Side-chain replacements in an antibody Fv modelled against a DUF1330 protein

The starting design is an antibody Fv whose heavy and light chains sit across a mostly helical face of the target, a DUF1330 domain-containing protein from Actinomycetota. All structures and changes in binding described here come from calculation, not experiment.

Target sequence: MEDNQVTCIAVGILREMKDEAVFSEYRAVAADAIAKHGGTILIPPSPPTVLDGEDAPAAVVILEFPDKESAEAWRNDPELASVHDQRNAGVHMDILAVGL

Starting design: VH: QVQLQQPGAELVKPGASVKLSCKASGYTTFTDQFHWVKQRPGRGLEWIGRILPSLGIAKYNEKFKSKATLTVDKPSSTAYMQLSSLTSEDSAVYYCARIFFIDHKQGQYWGQGTTLTVSS VL: QAVVTQESALTTSPGETVTLTCRSSTGVVLMLIDVNWVQEKPDHLFTGLIGGTSDRIPGVPARFSGSLIGDKAALTITGAQTEDEAIYFCALDDWGNYVFGGGTKLTVL

Predicted structure:
Amino acid sequence: MEDNQVTCIAVGILREMKDEAVFSEYRAVAADAIAKHGGTILIPPSPPTVLDGEDAPAAVVILEFPDKESAEAWRNDPELASVHDQRNAGVHMDILAVGL
Amino acid sequence: QVQLQQPGAELVKPGASVKLSCKASGYTTFTDQFHWVKQRPGRGLEWIGRILPSLGIAKYNEKFKSKATLTVDKPSSTAYMQLSSLTSEDSAVYYCARIFFIDHKQGQYWGQGTTLTVSS
Amino acid sequence: QAVVTQESALTTSPGETVTLTCRSSTGVVLMLIDVNWVQEKPDHLFTGLIGGTSDRIPGVPARFSGSLIGDKAALTITGAQTEDEAIYFCALDDWGNYVFGGGTKLTVL
Repeated sequence: MEDNQVTCIAVGILREMKDEAVFSEYRAVAADAIAKHGGTILIPPSPPTVLDGEDAPAAVVILEFPDKESAEAWRNDPELASVHDQRNAGVHMDILAVGL
Repeated sequence: QVQLQQPGAELVKPGASVKLSCKASGYTTFTDQFHWVKQRPGRGLEWIGRILPSLGIAKYNEKFKSKATLTVDKPSSTAYMQLSSLTSEDSAVYYCARIFFIDHKQGQYWGQGTTLTVSS
Repeated sequence: QAVVTQESALTTSPGETVTLTCRSSTGVVLMLIDVNWVQEKPDHLFTGLIGGTSDRIPGVPARFSGSLIGDKAALTITGAQTEDEAIYFCALDDWGNYVFGGGTKLTVL
């Protein structure tokens, strides 16, 4: 049924900006780091429209990966450790992957 | 030194391909990006794409995806842009620009540009 | 995709403060992307001024600053000099997808 389609969505939830300069440095490489593992930024960080609920995050980002294993490889790749460190020094962002 | 060296001019025939070079000097960083920008006379700047040597991954302006191919030779710190199936619309000045970070501070340097003339 | 709009031309005088603006047609949230500013002087001399929306590139005079004002990115020249007469481009860096504005010709009289 499915073949080489995207089967994993990762949701980034931006809770707090901590250091804009460090986050700018992360933004400079983030899309390429994701692409190393077959991922793409489907929806760049955007303020959400609240459809229900009260505690909206500052921004939400949607990533696509071929599968959960690719998303995990992206997060755990030793060559990308500094990229993830820069992200976490620049922002508080929760990143959750959901696979089919 | 963080200078970018580009050849000054290239003269090529329609239908050919050309490979433009951009050699950087100085230290490399994980965040190094080589950008390519097109400028035609009396016009603004068009972003063609960029490549990160550390990851070997390029991103392209959709308009240029079938025209341009970006590569990098890490040992020589040289970025390349190949332009294919050249037409007179490809005659322009092509700049490379290097964006990088040292100690969380952005550096940005531009080459002096290569004037490409596509003429029969 | 996005059209990035800048004033086509502005005129100022030496010693005055002038602000150039940069705005996206698609309503992209400028706080969540980077805006770069580049100066073009005669004979195709390009100099990066501002990266990451507000970070002055090393070696750039302190009179140049970058900021966000409402839904626009801004380049402010505090105490303009005659040598600042140039064309100024903004570039929106939307997570690795760049779009240049049309450029603002600044005249200093």

Residues are numbered sequentially along each chain, not by an antibody scheme. Heavy Phe101 and His104 lie against the target helix around Glu25. Farther along it, heavy Arg50 forms a salt bridge with target Asp32, which heavy Leu52, Leu55 and Ile57 also contact. Light Trp95 rests among target Phe23, Tyr26, Arg27, Ala30, Ile41 and Pro45, while light Val29 and Leu32 meet the target loop around Pro47. Each variant is built on, and compared with, the current lead, initially this design.

The first variant has tyrosine in place of heavy Gly107 and asparagine in place of light Asp34. It is predicted to bind better. Asn34 trades the salt bridge with target Arg27 for a hydrogen bond and close contact, and bonds to the backbone of target Ser24. The light Ile33 backbone also gains a hydrogen bond to Arg27. A neutral amide may suit this site, but Tyr107 could contribute indirectly despite having no steady target contact. Both replacements enter the current lead.

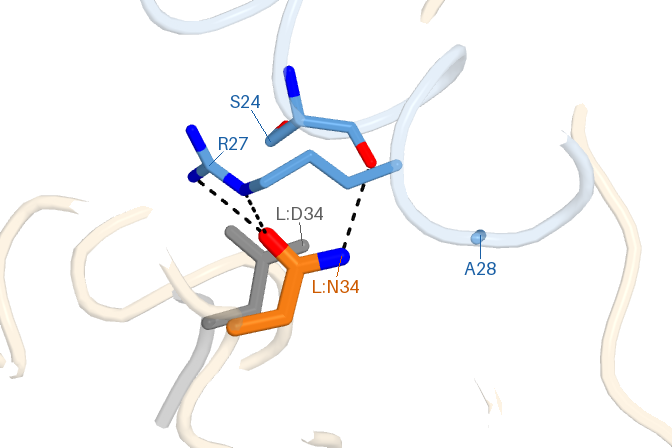
Asparagine in place of light Asp34 near target Ser24, Arg27 and Ala28, with the old side chain gray, the new one orange and target residues blue. Only one of the repeated predictions is pictured each time, with dashes for its possible hydrogen bonds; the text follows the consensus of the predictions, so the two can differ.

Asparagine in place of heavy Leu55, with histidine in place of heavy Phe101, is strongly disfavored by the calculation. Asn55 only grazes target Asp32, where leucine lay close. His101 keeps contact with target Glu25 and hydrogen-bonds to Ser24, but leaves Ala28. The added bond may be poor compensation for lost nonpolar contact.

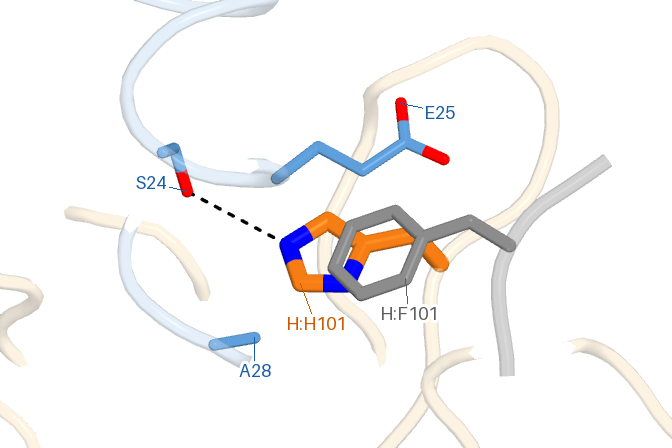
Histidine in place of heavy Phe101, beside target Ser24, Glu25 and Ala28.

Phenylalanine in place of light Leu32, with aspartate back in place of light Asn34, scores about level with the current lead. The ring keeps target Pro45 and Ala59 and exchanges Ser46 for Leu14. Asp34 restores the salt bridge to target Arg27, while the bond from light Ile33 disappears. Either the effects offset each other or both are small.

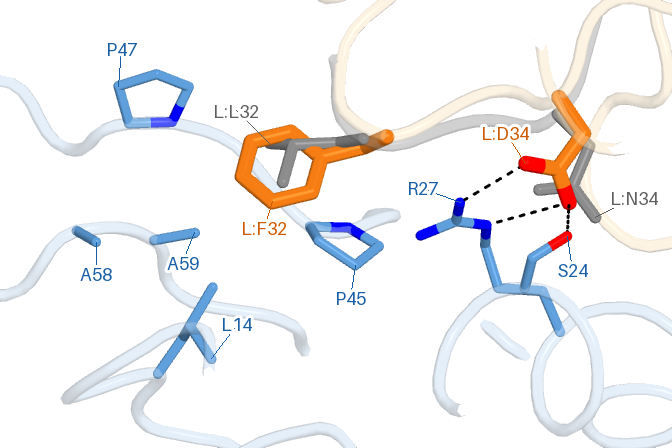
Phenylalanine at light 32 and aspartate at light 34, with target Leu14, Ser24, Arg27, Pro45 and Ala59.

With lysine in place of light Asn34 and tryptophan in place of light Asp93, the result is a large predicted loss. Lys34 forms a salt bridge with target Glu20 but gives up Arg27, as does light Ile33. Trp93 settles against target Ala28, which aspartate scarcely reached. A positive charge near Arg27 may be costly, and so may the bulk of the indole.

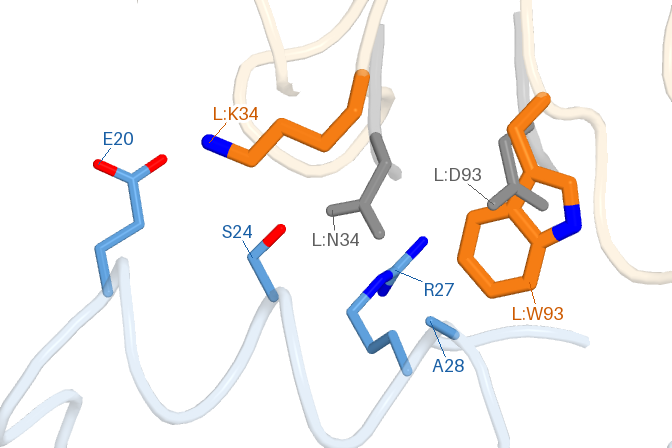
Lysine at light 34 and tryptophan at light 93, near target Glu20, Ser24, Arg27 and Ala28.

Isoleucine in place of heavy Leu52 and arginine in place of light Leu32 together score far below the current lead. Ile52 retains target Val29 and Asp32. Arg32 exchanges target Pro45, Ser46 and Ala59 for Pro44, and light Val29 loses Pro47. A long, charged side chain plausibly fits this largely nonpolar patch badly, though the two effects are not separated.

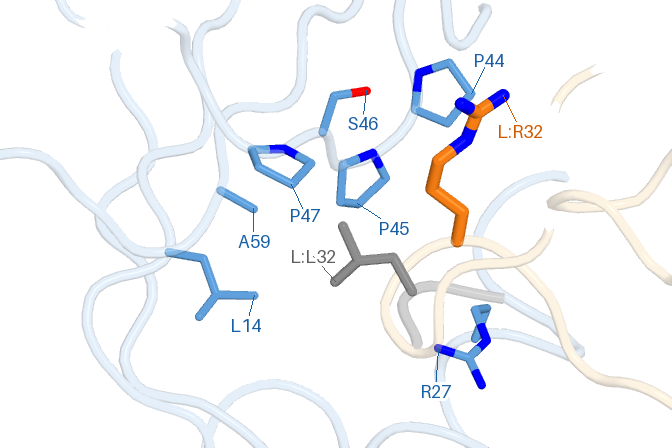
Arginine in place of light Leu32, beside target Pro44, Pro45, Ser46, Pro47 and Ala59.

A variant with arginine in place of heavy Leu52 and valine in place of light Gly52 is predicted to bind worse. Arg52 keeps leucine's contacts and adds a salt bridge to target Asp32. It also bonds to the backbone of target Ala28, a bond that heavy Arg50 loses. Val52 moves against target Ser24. The two arginines may compete for partners, but the contacts alone do not explain the loss.

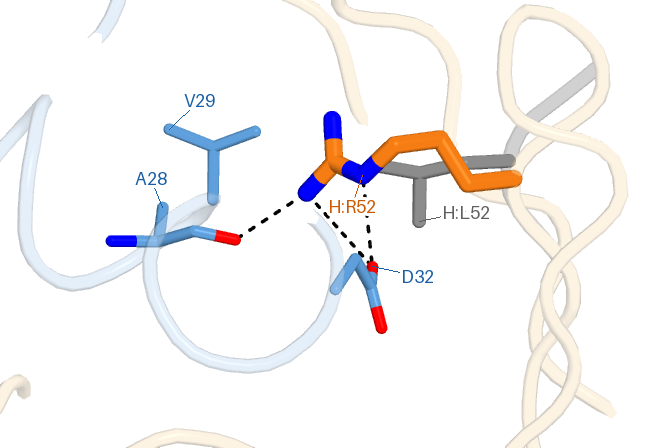
Arginine in place of heavy Leu52, with target Ala28, Val29 and Asp32.

Asparagine in place of heavy Phe30, together with leucine in place of light Trp95, is expected to hurt binding severely. The calculation cannot place this variant reliably, so its contacts are unknown. Phe30 lay against target Val83, and Trp95 spanned the surface from target Phe23 to Pro45. Leucine probably cannot fill that space, although the loss of either ring could matter.

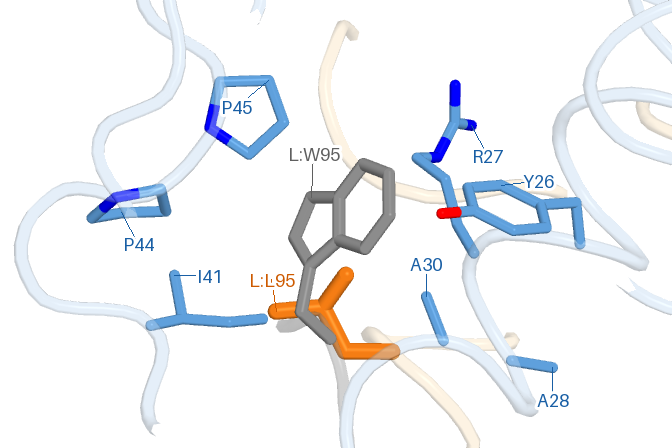
Leucine in place of light Trp95, with target Tyr26, Arg27, Ala30, Ile41 and Pro45.

Isoleucine in place of heavy Gln33 and tyrosine in place of heavy Leu55 leave predicted binding essentially unchanged. Ile33 swaps a hydrogen bond to the backbone of target Ala28 for nonpolar contact with Ala28 and Val29. Tyr55 extends beyond target Asp32 to Ala33 and Leu80, but heavy Phe30 loses Val83 and heavy Ile57 loses Asp32. The gains and losses appear to balance.

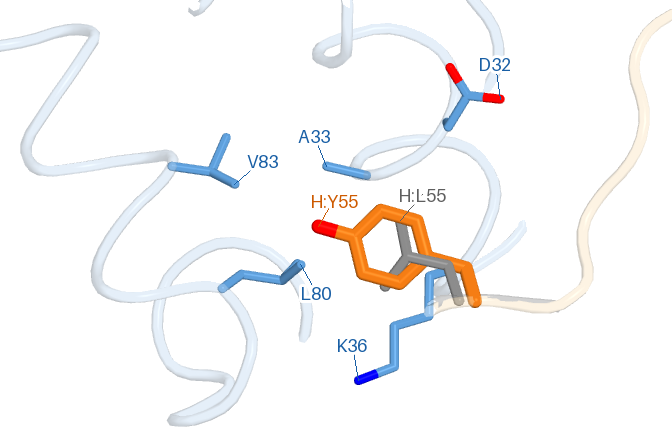
Tyrosine in place of heavy Leu55, near target Asp32, Ala33, Leu80 and Val83.

The calculation strongly disfavors lysine in place of heavy Arg50 combined with leucine in place of heavy Phe101. Lys50 preserves the salt bridge to target Asp32 but not the hydrogen bond to the Ala28 backbone. Leu101 keeps target Glu25 and also loses Ala28. Charge and hydrophobicity are conserved, which suggests that shape matters at one or both positions.

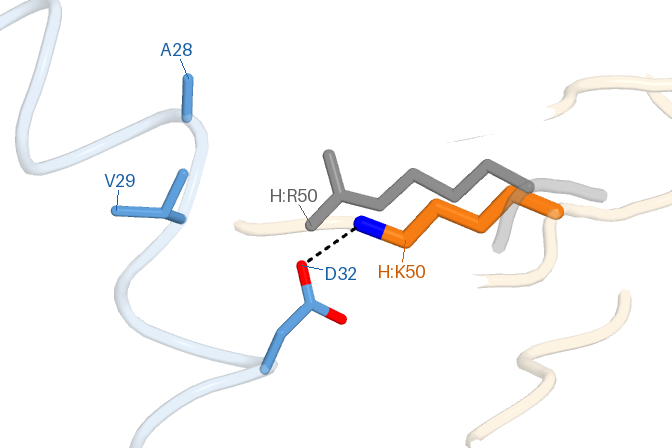
Lysine in place of heavy Arg50, with target Ala28, Val29 and Asp32.

Glycine in place of heavy Leu55 and glutamate in place of light Asp93 produce a large predicted loss. No dependable binding geometry emerges. Glycine removes the side chain that lay against target Asp32, while glutamate lengthens an acid at the fringe of target Ala28. Either could be responsible.

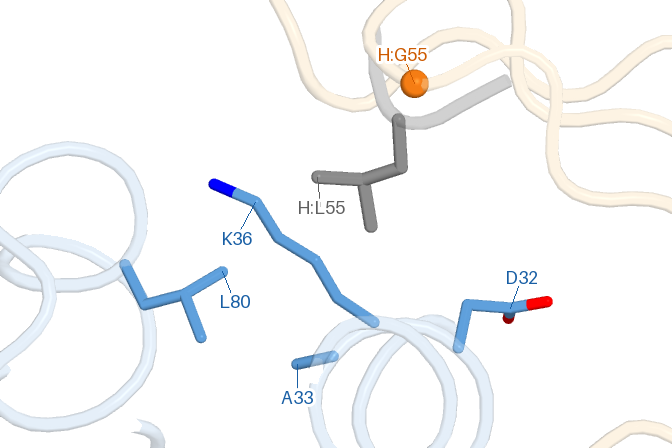
Glycine in place of heavy Leu55, laid onto the earlier design's pose, near target Asp32, Ala33, Lys36 and Leu80.

For leucine in place of light Met31 and threonine in place of light Leu32, the calculation shows no clear preference. Leu31 reaches target Leu14, whereas methionine only brushed Glu20 and Arg27. Thr32 moves from target Pro45, Ser46 and Ala59 to Pro44, and its backbone bonds to Arg27 as that of light Ile33 lets go. The loop seems able to rearrange around a smaller neutral residue.

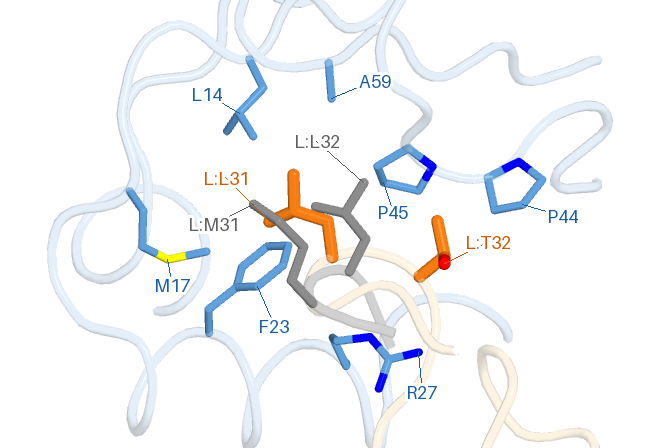
Leucine at light 31 and threonine at light 32, with target Leu14, Arg27, Pro44, Pro45 and Ala59.

Lysine in place of heavy Phe101, with phenylalanine in place of heavy His104, is predicted to bind much worse. The modelled complex is too uncertain for its contacts to be read. The pair removes the ring lying over target Glu25 and Ala28, along with histidine's capacity for side-chain hydrogen bonding near Glu25. Any attraction between lysine and that glutamate appears insufficient to compensate.

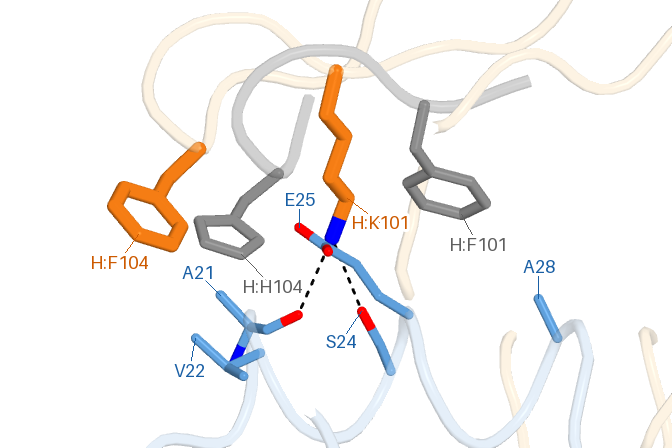
Lysine at heavy 101 and phenylalanine at heavy 104, near target Val22, Ser24, Glu25 and Ala28.

Phenylalanine in place of light Leu32, now with leucine in place of light Asn34, gives neither a predicted gain nor a loss. Phe32 contacts target Pro45, Pro47 and Ala59, and its backbone bonds to Arg27. Leu34 stays against target Ser24 and Arg27 without asparagine's hydrogen bonds. Alongside Phe32, then, aspartate and leucine fare similarly at light 34, suggesting that a polar side chain is not essential there.

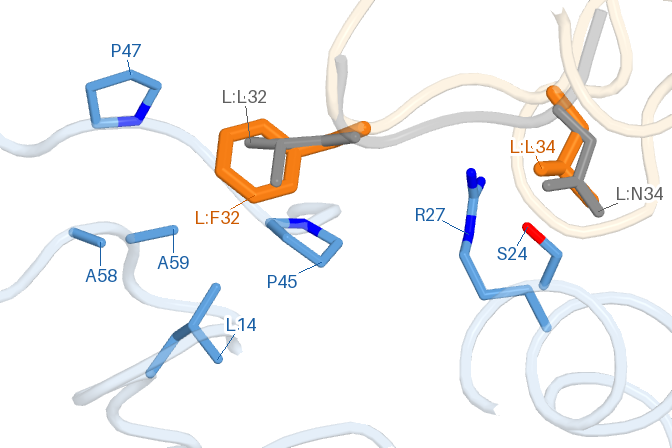
Phenylalanine at light 32 and leucine at light 34, with target Ser24, Arg27, Pro45, Pro47 and Ala59.

A variant carrying arginine in place of heavy Phe101 and glycine in place of light Leu32 scores far below the current lead. Its position on the target is unresolved. It lacks both the ring over target Ala28 and the side chain against Pro45 and Ala59, so nonpolar contact is probably lost on both chains.

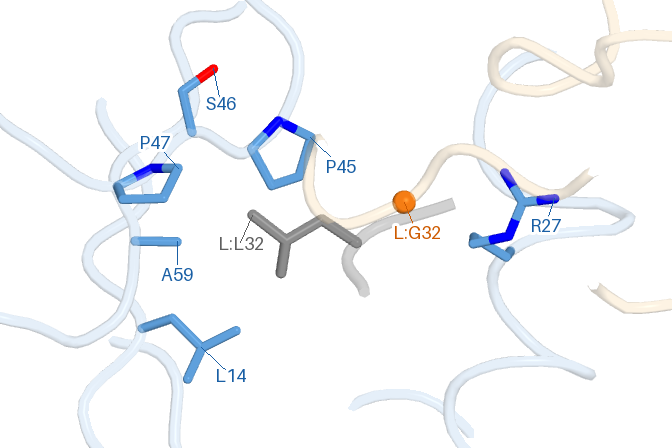
Glycine in place of light Leu32, near target Pro45, Ser46, Pro47 and Ala59.

Tyrosines in place of heavy Arg50 and heavy Lys59 are expected to hurt binding. Tyr50 hydrogen-bonds to target Asp32 but forfeits the salt bridge and the bond to Ala28. Tyr59 contacts target Ala31, Asp32 and Ala35 and bonds to the Ala31 backbone, where lysine made only glancing contact. Removing positive charge near Asp32 may outweigh these additions.

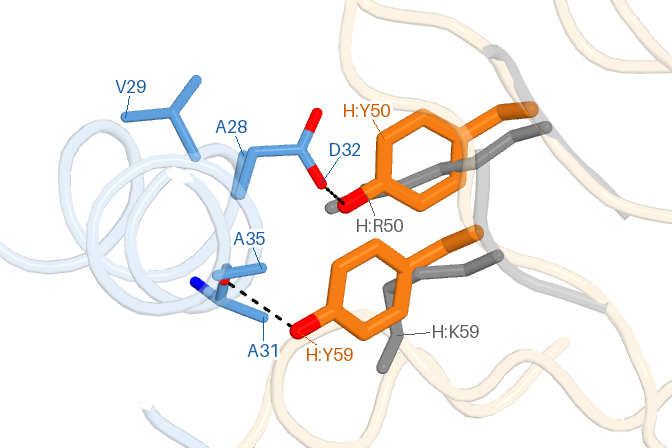
Tyrosines at heavy 50 and 59, with target Ala28, Ala31, Asp32 and Ala35.

Tyrosine in place of heavy Phe30, paired with valine in place of light Ile33, is disfavored by the calculation. Tyr30 exchanges nonpolar contact with target Val83 for a hydrogen bond to Gln86. Val33 loses the backbone bond to target Arg27. Each of these contacts also disappears in a variant that scores level, so neither alone clearly explains the result.

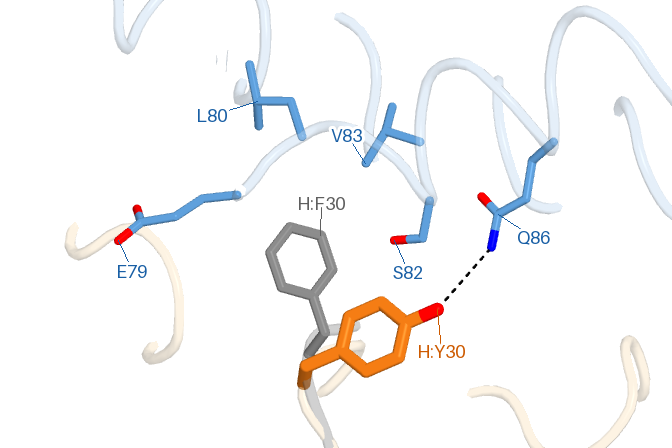
Tyrosine in place of heavy Phe30, near target Leu80, Val83 and Gln86.

Aspartates in place of light Val29 and light Gly96 give a predicted gain. Asp29 stays against target Pro47, and Asp96 comes just within reach of target Ala31 and Ile41. Neither forms a salt bridge. Elsewhere, heavy Thr31 regains the contact with target Glu25 and Val29 that it had at the start, heavy Leu55 reaches Leu80, and heavy Arg50 loses its bond to Ala28. Similar shifts occur without any predicted gain, so the cause is unclear. Both replacements join the current lead.

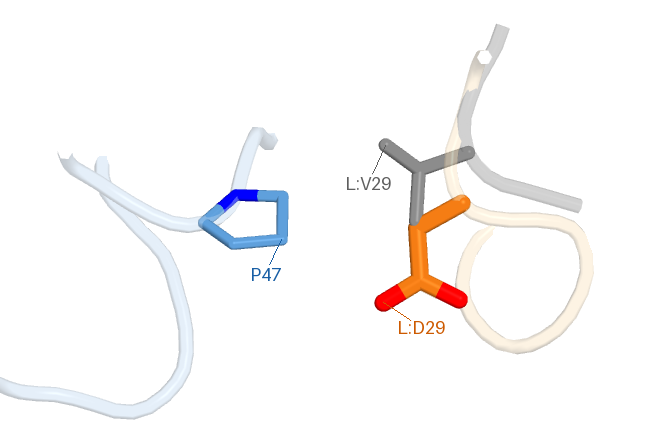
Aspartate in place of light Val29, beside target Pro47.

With glycine in place of heavy Asp103 and lysine in place of light Met31, predicted binding is much worse. Heavy 103 has no steady target contact before or after, and Lys31, like methionine, only skims target Glu20 and Arg27. Heavy His104 loses its backbone bond to target Glu25, and heavy Leu55 loses Leu80. Glycine may loosen the loop bearing Phe101 and His104, or lysine may be repelled by Arg27.

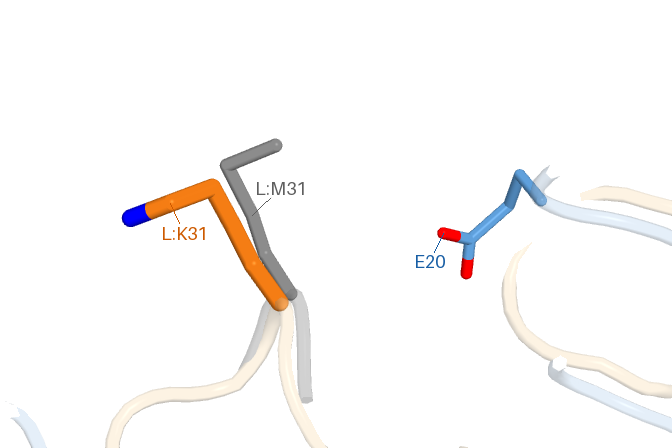
Lysine in place of light Met31, near target Glu20.

The best design overall carries heavy Tyr107 and light Asp29, Asn34 and Asp96. It is predicted to bind far better than the starting design, and its interface is modelled with confidence.

Final design: VH: QVQLQQPGAELVKPGASVKLSCKASGYTTFTDQFHWVKQRPGRGLEWIGRILPSLGIAKYNEKFKSKATLTVDKPSSTAYMQLSSLTSEDSAVYYCARIFFIDHKQYQYWGQGTTLTVSS VL: QAVVTQESALTTSPGETVTLTCRSSTGVDLMLINVNWVQEKPDHLFTGLIGGTSDRIPGVPARFSGSLIGDKAALTITGAQTEDEAIYFCALDDWDNYVFGGGTKLTVL

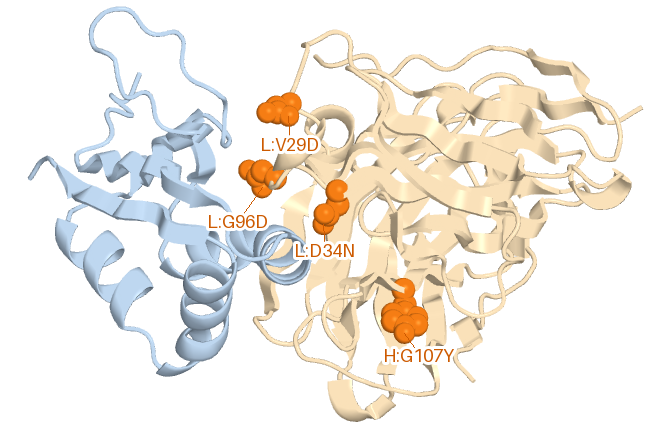
The whole final complex, with the target pale blue, the binder pale orange and side chains that differ from the start as orange spheres.

Because replacements come in pairs, preferences at single positions remain inferences. The predictions favor keeping light Trp95 between the target helix and Pro45, heavy Phe101 over target Glu25 and Ala28, and heavy His104 hydrogen-bonded to Glu25. Every variant that replaces Phe101 scores far below the current lead. Around target Asp32, they favor heavy Arg50 for the salt bridge, leucine at heavy 52, and a sizeable side chain such as leucine or tyrosine at heavy 55. They also favor retaining heavy Phe30 near target Val83.

The light-chain loop beside target Arg27 and Pro45 appears more adaptable. In suitable pairings, light 32 accepts leucine, phenylalanine or threonine, and light 34 accepts asparagine, aspartate or leucine. The predictions favor Asn34 together with heavy Tyr107, and the aspartates at light 29 and 96 as a pair. They disfavor variants that add positive charge at light 31, 32 or 34, put glycine at heavy 55, heavy 103 or light 32, or give up the aromatic rings listed above, even when a new hydrogen bond or salt bridge forms.